Side-chain changes in a minibinder designed against an antibiotic biosynthesis monooxygenase

The target was an antibiotic biosynthesis monooxygenase from Actinomycetes.

Target sequence: MLQAQPVGYWGDARLKAGVDAADVEKTMRAVMDIAREEPGYEMYAIYQSPDEIGSYRISERWVTGEDLRKHIENPDLYPYLGRFAETLDFSNAQWVHAVI

Starting binder sequence: SNRDRALEVARRIRALMDRSAKEEPKLKPQIGAMKFNLDPMQDAVSNYNVSTALLFFESVQNIARKNLPPGMLAEFEGLFSQQREALEKMEAEQ

Predicted structure:
Amino acid sequence: MLQAQPVGYWGDARLKAGVDAADVEKTMRAVMDIAREEPGYEMYAIYQSPDEIGSYRISERWVTGEDLRKHIENPDLYPYLGRFAETLDFSNAQWVHAVI
Amino acid sequence: SNRDRALEVARRIRALMDRSAKEEPKLKPQIGAMKFNLDPMQDAVSNYNVSTALLFFESVQNIARKNLPPGMLAEFEGLFSQQREALEKMEAEQ
């Protein structure tokens, strides 16, 4: 699974029923702020559908697959990741090689 | 099917996560992080994206092994072995 070449992650997420978008977006910002300081960070972007509040597309790029893995296993993220599990439905999750 | 088996084992792992968080509330952040990785693993299994499923499954294992007390971890490891077997069989089919 681990790769020495650049990798990306992308996927979709939708707010669960009754969840306040502002609260989840605050958690997203906190995670992005931590990610910026992690080894191998290159890019982290979260997009929202212009036609639908709470429908997100997440895109990330890391120098290696090991860097991505260390990010998703970073203990500093645990409470934020748990909050995502409580508030978001995920779909179309993928890790990919960065060709360029 | 191996996909159906992989989803069935994931359901059992989730049930164990829920029980474990009740038994040890202090571990809720760690179990929450495990759930965050289990969710995209299940999605990837549903879509036959085995490489993505394995990436997230390995992170579930790593977080569990780093953080859970030995007795609790032993229960998870039994299910993790079944999960890996199902995912590897899915991979072999591709």

All structures and effects on binding described here were computed, not measured.

The first round placed glutamine at the binder's Asn37 and tyrosine at its Asn62, and the calculation strongly disfavored the pair against the starting design, the initial reference. Gln37 gained a hydrogen bond to the backbone of target Ile72, but Tyr62 lost the one asparagine had made to target Glu73. Binder Leu55 and Ser59 also lost their bonds to target Arg69, suggesting a disturbed polar network.

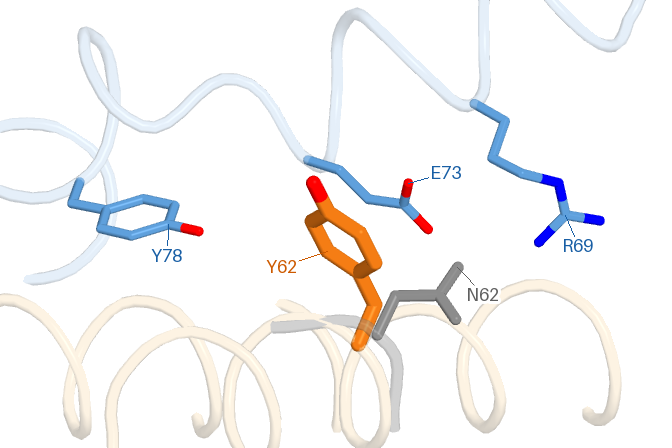
Tyrosine in place of Asn62 near target Arg69, Glu73 and Tyr78, with old side chains gray, new ones orange and target residues blue. Only one of the repeated predictions is pictured each time, with dashes for its possible hydrogen bonds; a bond that most other predictions lack is treated as absent in the text.

Leucine in place of Phe36, glutamate in place of Asp39 and aspartate in place of Asn67 were together predicted to bind more weakly. Leu36 still lay against target Leu81, Phe84 and Phe90, Glu39 remained marginal, and Asp67 kept the hydrogen bond to target Tyr78. The contacts offered no clear explanation.

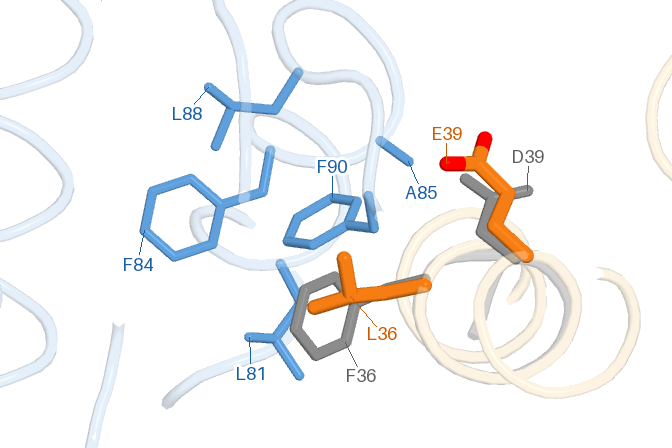
Leucine at 36 and glutamate at 39, with target Leu81, Phe84 and Phe90.

With leucine replacing Asn37 and phenylalanine replacing Ile63, predicted binding was much weaker. Leu37 only grazed target Ile72, as asparagine had. Phe63 kept contact with target Tyr78 but lost Glu73, so the rigid ring may have fitted poorly between them.

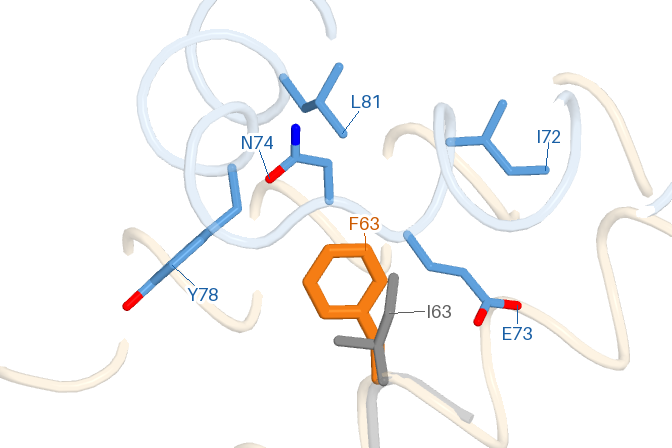
Phenylalanine in place of Ile63, with target Glu73 and Tyr78.

Round four introduced aspartate in place of Pro29 and methionine in place of Asp39. The calculation favored this design, which became the reference. Both positions, on the binder's second helix, had scarcely reached the target. Asp29 now rested against target Tyr78 and Pro79, and Met39 against Ala85 and Phe90. Exchanging a charge for a flexible nonpolar chain plausibly suited that hydrophobic surface, although neither mutation was tested alone. The gain came despite the loss of the salt bridge from binder Glu58 to target Arg69.

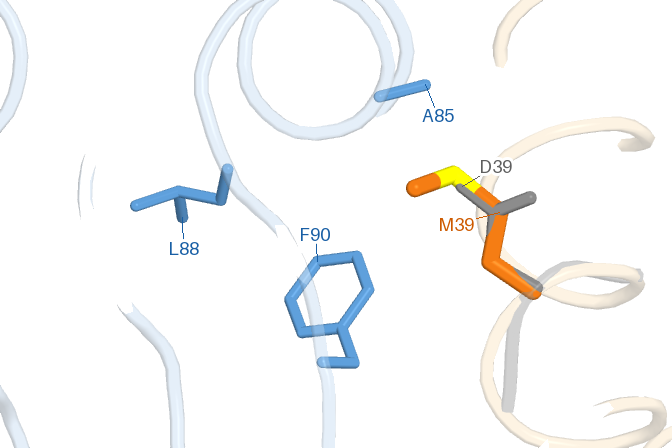
Methionine in place of Asp39, with target Ala85, Leu88 and Phe90.

Alanine in place of Asp29, with phenylalanine in place of both Asn37 and Leu55, left predicted binding about the same, and the reference stood. Phe37 met target Ile72 and Leu81, while Phe55 spread from target Trp95 to Leu2, Leu68 and Ile72. Possibly offsetting this, Ala29 drew back from target Tyr78 and Pro79, and binder Phe56 and Ser59 lost contact with Ile72.

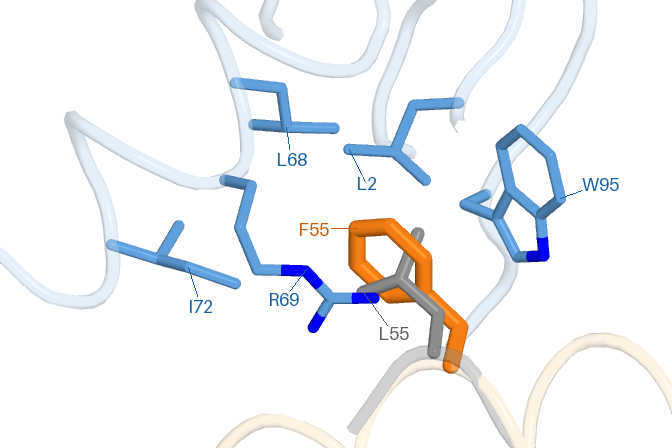
Phenylalanine in place of Leu55, with target Leu2, Leu68, Ile72 and Trp95.

Next came leucine in place of Asp43, glycine in place of Ser51 and lysine in place of Ser59, a combination predicted to bind far more weakly. Leu43 could not reproduce aspartate's hydrogen bonds to the backbone of target Asn92 and Ala93, and both Gly51 and binder Thr52 lost their bonds to target Trp95. Lys59 gave up serine's bonds to target Arg69 and Glu73 and put a positive charge beside the arginine. Any of these changes could have contributed.

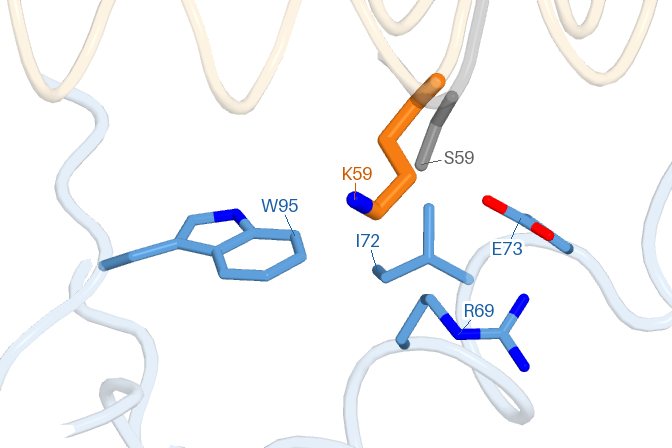
Lysine in place of Ser59, with target Arg69, Ile72, Glu73 and Trp95.

The seventh round put valine in place of Gly32, phenylalanine in place of Ala33 and isoleucine in place of Phe36, and was strongly disfavored. Val32 met target Tyr78, and Phe33 reached target Glu73, Asn74 and Pro75 but left Leu81. Ile36 lost target Phe84 and Phe90, while binder Met39 lost Ala85 and Phe90. Added bulk where the helix lay close to the target may have levered it off the hydrophobic patch.

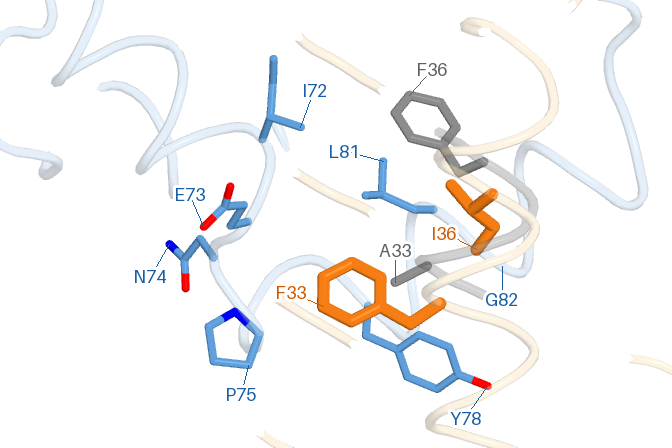
Phenylalanine at 33 and isoleucine at 36, with target Pro75, Tyr78 and Leu81.

Alanine in place of both Gln30 and Ser59, with phenylalanine in place of Leu54, made no appreciable difference to the prediction and was not retained. Ala30 still touched target Tyr78, and position 54 had no lasting target contact with either side chain. Ala59 stayed against target Ile72 and Glu73 without serine's hydrogen bonds, which therefore seemed dispensable.

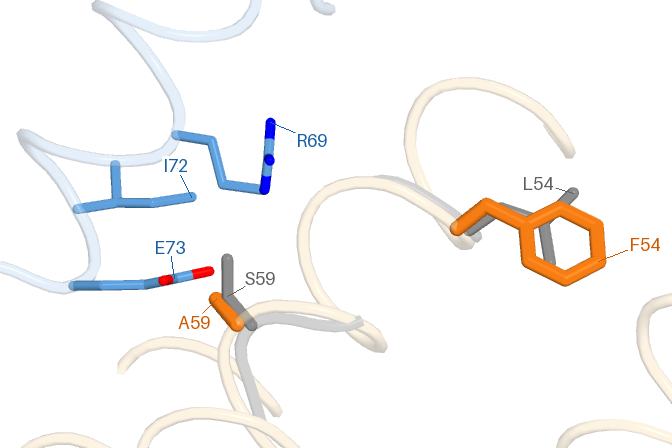
Alanine at 59 and phenylalanine at 54, with target Arg69, Ile72 and Glu73.

A variant carrying lysine in place of Asn37, tryptophan in place of Met39 and isoleucine in place of Ser51 was predicted to bind much more weakly. Lys37 settled against target Ile72, and Trp39 exchanged target Ala85 for Asp89. Ile51 lost the backbone bond to target Trp95, and binder Asp43 and Thr52 lost theirs to the backbone of target Ala93 and Trp95. The larger side chains may have pushed the binder off this stretch.

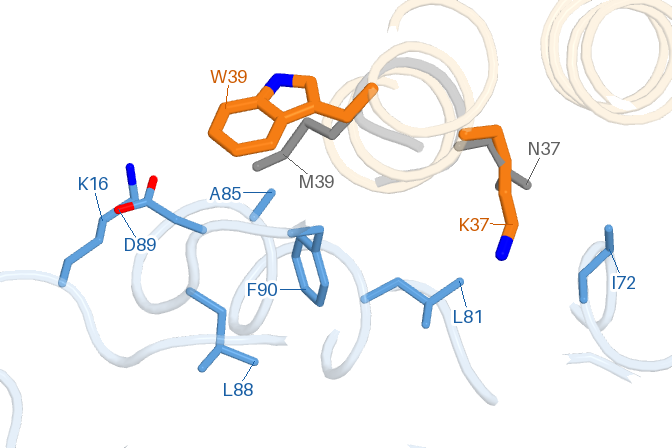
Tryptophan at 39 and lysine at 37, with target Ile72, Ala85, Asp89 and Phe90.

Round ten combined proline in place of Gln30 with histidine in place of both Asn37 and Phe56. It was predicted to bind more tightly, and the mutations were carried into a new reference. Pro30 preserved the contact with target Tyr78. His37 lay against target Ile72 and hydrogen-bonded to its backbone, while His56 kept phenylalanine's contact with target Tyr9 and added a hydrogen bond to it. Histidine's compact ring can both pack and bond, which may have suited these partly polar sites. Binder Leu55 also gained target Tyr9 and Ile72, and the Glu58 salt bridge returned, so no single mutation could be credited.

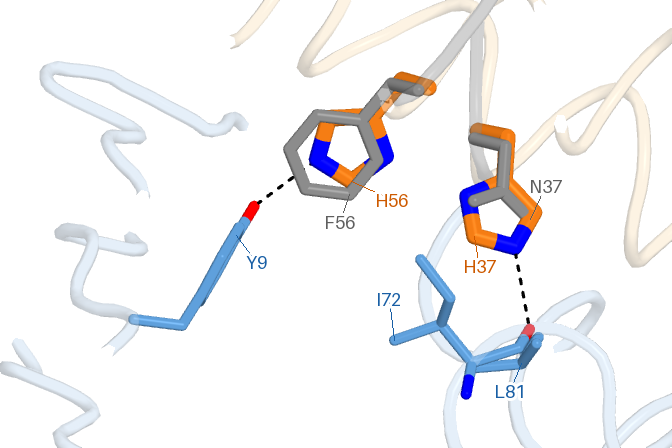
Histidines in place of Phe56 and Asn37, with target Tyr9, Ile72 and Leu81.

The calculation disfavored leucine in place of Pro30 together with phenylalanine in place of Asn49. Leu30 still met target Tyr78, and Phe49, in a binder loop, leaned on target Gln94, which asparagine had only brushed. Binder Thr52 lost contact with target Ala93, but these small shifts did not clearly account for the result.

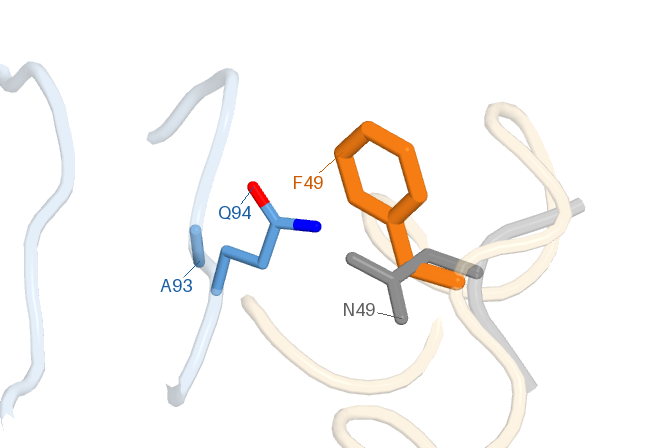
Phenylalanine in place of Asn49, with target Ala93 and Gln94.

Leucine in place of Phe36, glutamine in place of Asn47 and isoleucine in place of Thr52 gave far weaker predicted binding. Gln47 remained peripheral, but Ile52, lacking a hydroxyl, lost the bond to the backbone of target Trp95. The binder shifted, with Leu36 leaving target Phe84 and Phe90 and binder Ala33 leaving target Leu81. Threonine may have helped to hold the whole binder in register.

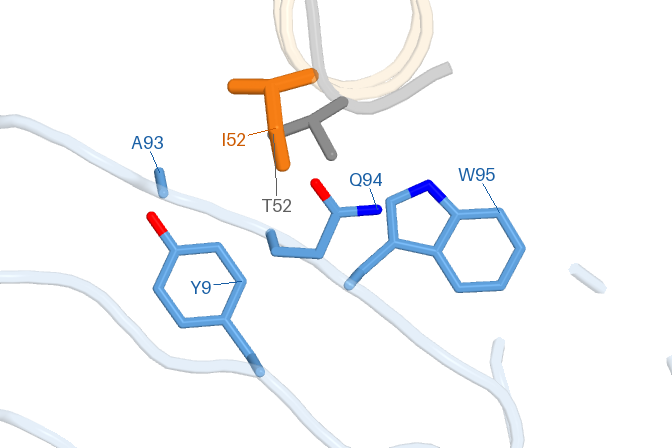
Isoleucine in place of Thr52, with target Ala93, Gln94 and Trp95.

In round thirteen, asparagine replaced Asp29 and leucine replaced both Phe36 and Asp43, a set the calculation strongly disfavored. No reliable binding arrangement emerged, so new contacts could not be assigned. As in round six, leucine at 43 had no polar group to offer the backbone of target Asn92 and Ala93, making it a plausible cause.

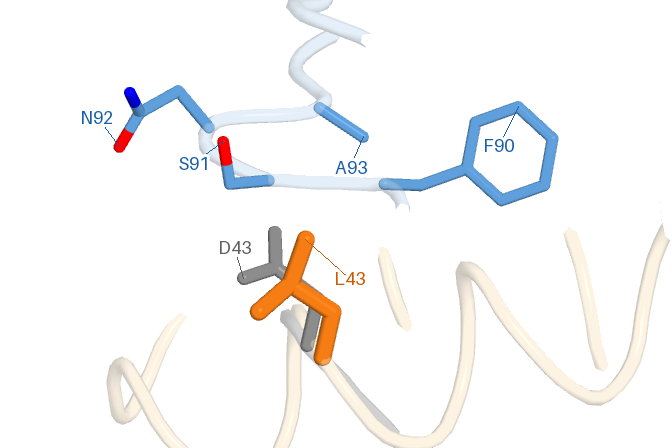
Leucine in place of Asp43, overlaid on the reference pose, with target Ser91, Asn92 and Ala93.

Predicted binding was essentially unchanged by tyrosine in place of both Phe36 and Asn49 with histidine in place of Glu58, and the reference was kept. Tyr36 preserved the contacts with target Leu81, Phe84 and Phe90, and Tyr49 rested on target Gln94. His58 gave up the salt bridge to target Arg69, again suggesting that this pairing mattered little.

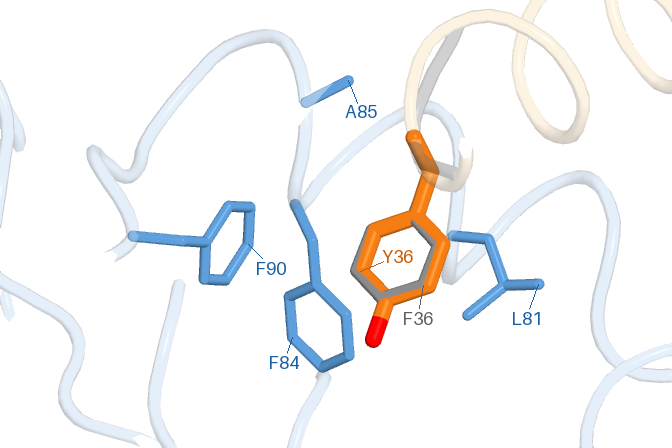
Tyrosine in place of Phe36, with target Leu81, Phe84 and Phe90.

Leucine in place of Met39, alanine in place of Asp43 and asparagine in place of Thr52 were disfavored as a group. Leu39 retained target Ala85 and Phe90, and Asn52 kept the bond to the backbone of target Trp95. Ala43, however, lost the bonds to target Asn92 and Ala93, perhaps the main cost, although binder Ser51 and Leu55 also shed contacts.

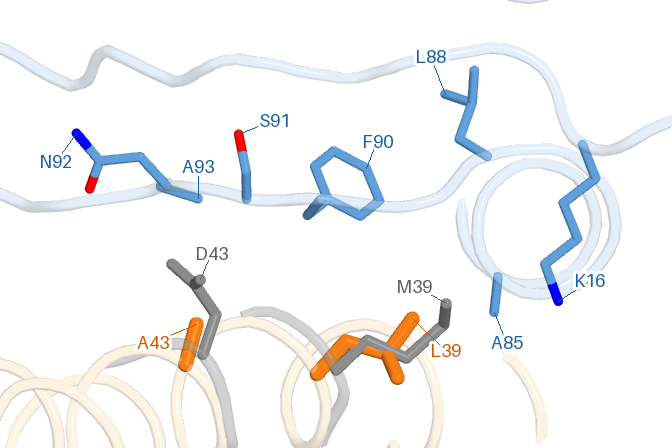
Leucine at 39 and alanine at 43, with target Ala85, Phe90, Asn92 and Ala93.

With lysine in place of Pro30 and arginine in place of Leu55, the binder was predicted to bind more weakly. Lys30 still touched target Tyr78, but Arg55 abandoned leucine's contacts with target Leu2, Tyr9 and Ile72. A charged group probably suited this nonpolar pocket beside target Arg69 poorly. Binder Asp43, Ser51 and Thr52 also lost hydrogen bonds to target Ala93 or Trp95.

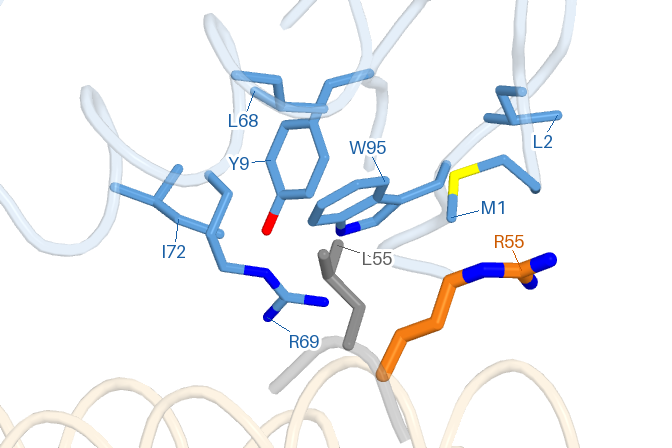
Arginine in place of Leu55, with target Leu2, Tyr9, Arg69, Ile72 and Trp95.

The seventeenth round used asparagine in place of Asp43, histidine in place of Glu58 and arginine in place of Ile63, and predicted binding fell sharply. Asn43 kept aspartate's hydrogen bonds, and His58, though lacking the salt bridge, had been tolerated earlier. Arg63 added contact with target Glu73, while binder Ser59 lost its bonds to target Arg69 and Glu73. The long arginine may have been disruptive, but the loss of charge at 43 could also have mattered.

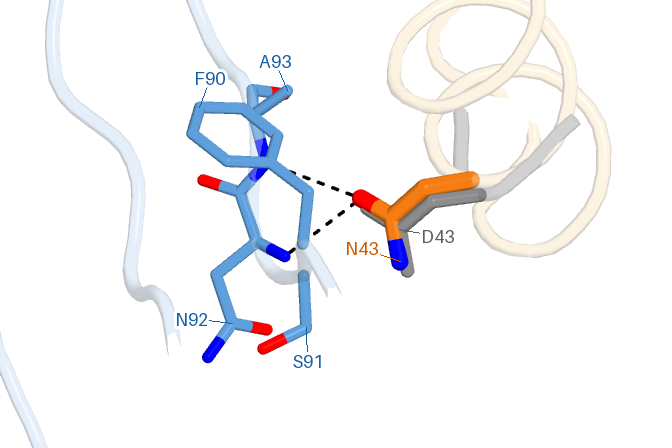
Asparagine in place of Asp43, with target Ser91, Asn92 and Ala93.

Valine in place of Phe36, arginine in place of Glu58 and glutamine in place of Asn67 were heavily disfavored. The shorter Val36 gained target Ala85 but no longer reached Phe84. Arg58 set a like charge against target Arg69, presumably costlier than simply removing the salt bridge, and Gln67 lost the hydrogen bond to target Tyr78.

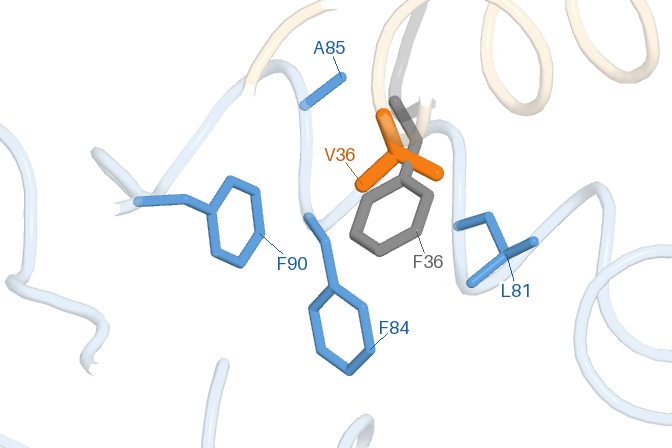
Valine in place of Phe36, with target Leu81, Phe84, Ala85 and Phe90.

Leucine in place of Phe36 with alanine in place of Ser59 was neither favored nor disfavored, leaving the reference unchanged. Leu36 covered target Leu81, Phe84 and Phe90 and added Ala85, while Ala59 traded serine's hydrogen bonds for contact with target Ile72. The earlier losses involving Leu36 therefore probably owed more to its accompanying mutations.

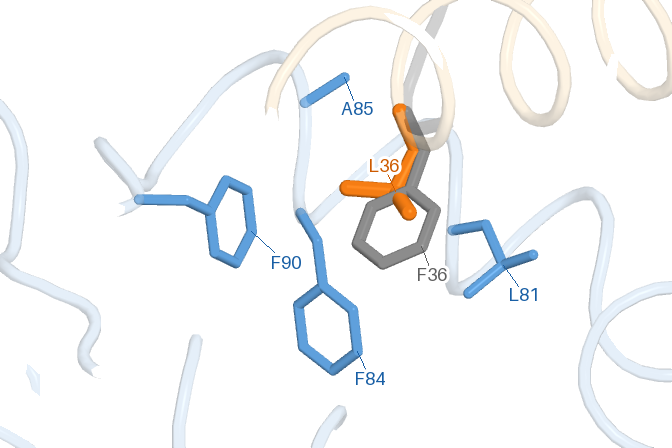
Leucine in place of Phe36, with target Leu81, Phe84, Ala85 and Phe90.

The best design was that of round ten, carrying Asp29, Pro30, His37, Met39 and His56. It was predicted to bind far more tightly than the starting design, with a confidently modelled interface.

Final binder sequence: SNRDRALEVARRIRALMDRSAKEEPKLKDPIGAMKFHLMPMQDAVSNYNVSTALLHFESVQNIARKNLPPGMLAEFEGLFSQQREALEKMEAEQ

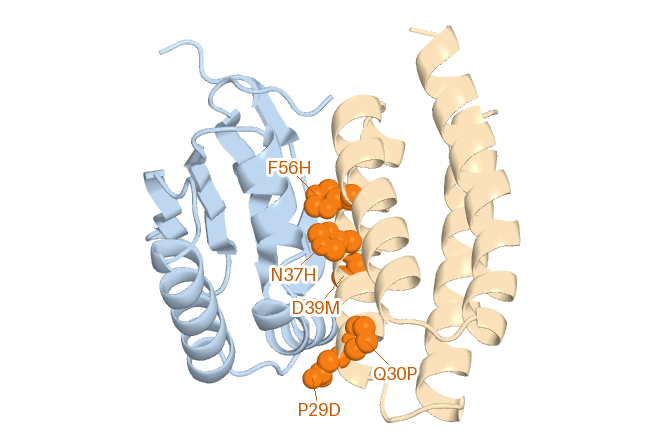
The final complex, with the target pale blue, the binder pale orange and side chains differing from the start as orange spheres.

Although mutations were always tested in combination, the predictions favored a recognizable pattern. On the binder's second helix, the target patch of Leu81, Phe84, Ala85 and Phe90 was best met by phenylalanine, tyrosine or leucine at 36 and methionine at 39, with small residues at 32 and 33. Asp29 and Pro30 lay against target Pro79 and Tyr78. On the third helix, position 55 suited a hydrophobe such as leucine or phenylalanine. Histidines at 37 and 56 paired packing with hydrogen bonds to target Ile72 and Tyr9, and Asp43, Ser51 and Thr52 secured the target stretch from Asn92 to Trp95. Ile63, Asn62 and Asn67 were best left facing target Tyr78 and Glu73, whereas the Glu58 salt bridge and Ser59 hydrogen bonds appeared expendable. The calculation disfavored designs that replaced Asp43, Ser51 or Thr52, put valine or isoleucine at 36, added bulk at 32, 33, 62 or 63, or brought positive charge near target Arg69 through positions 55, 58 or 59.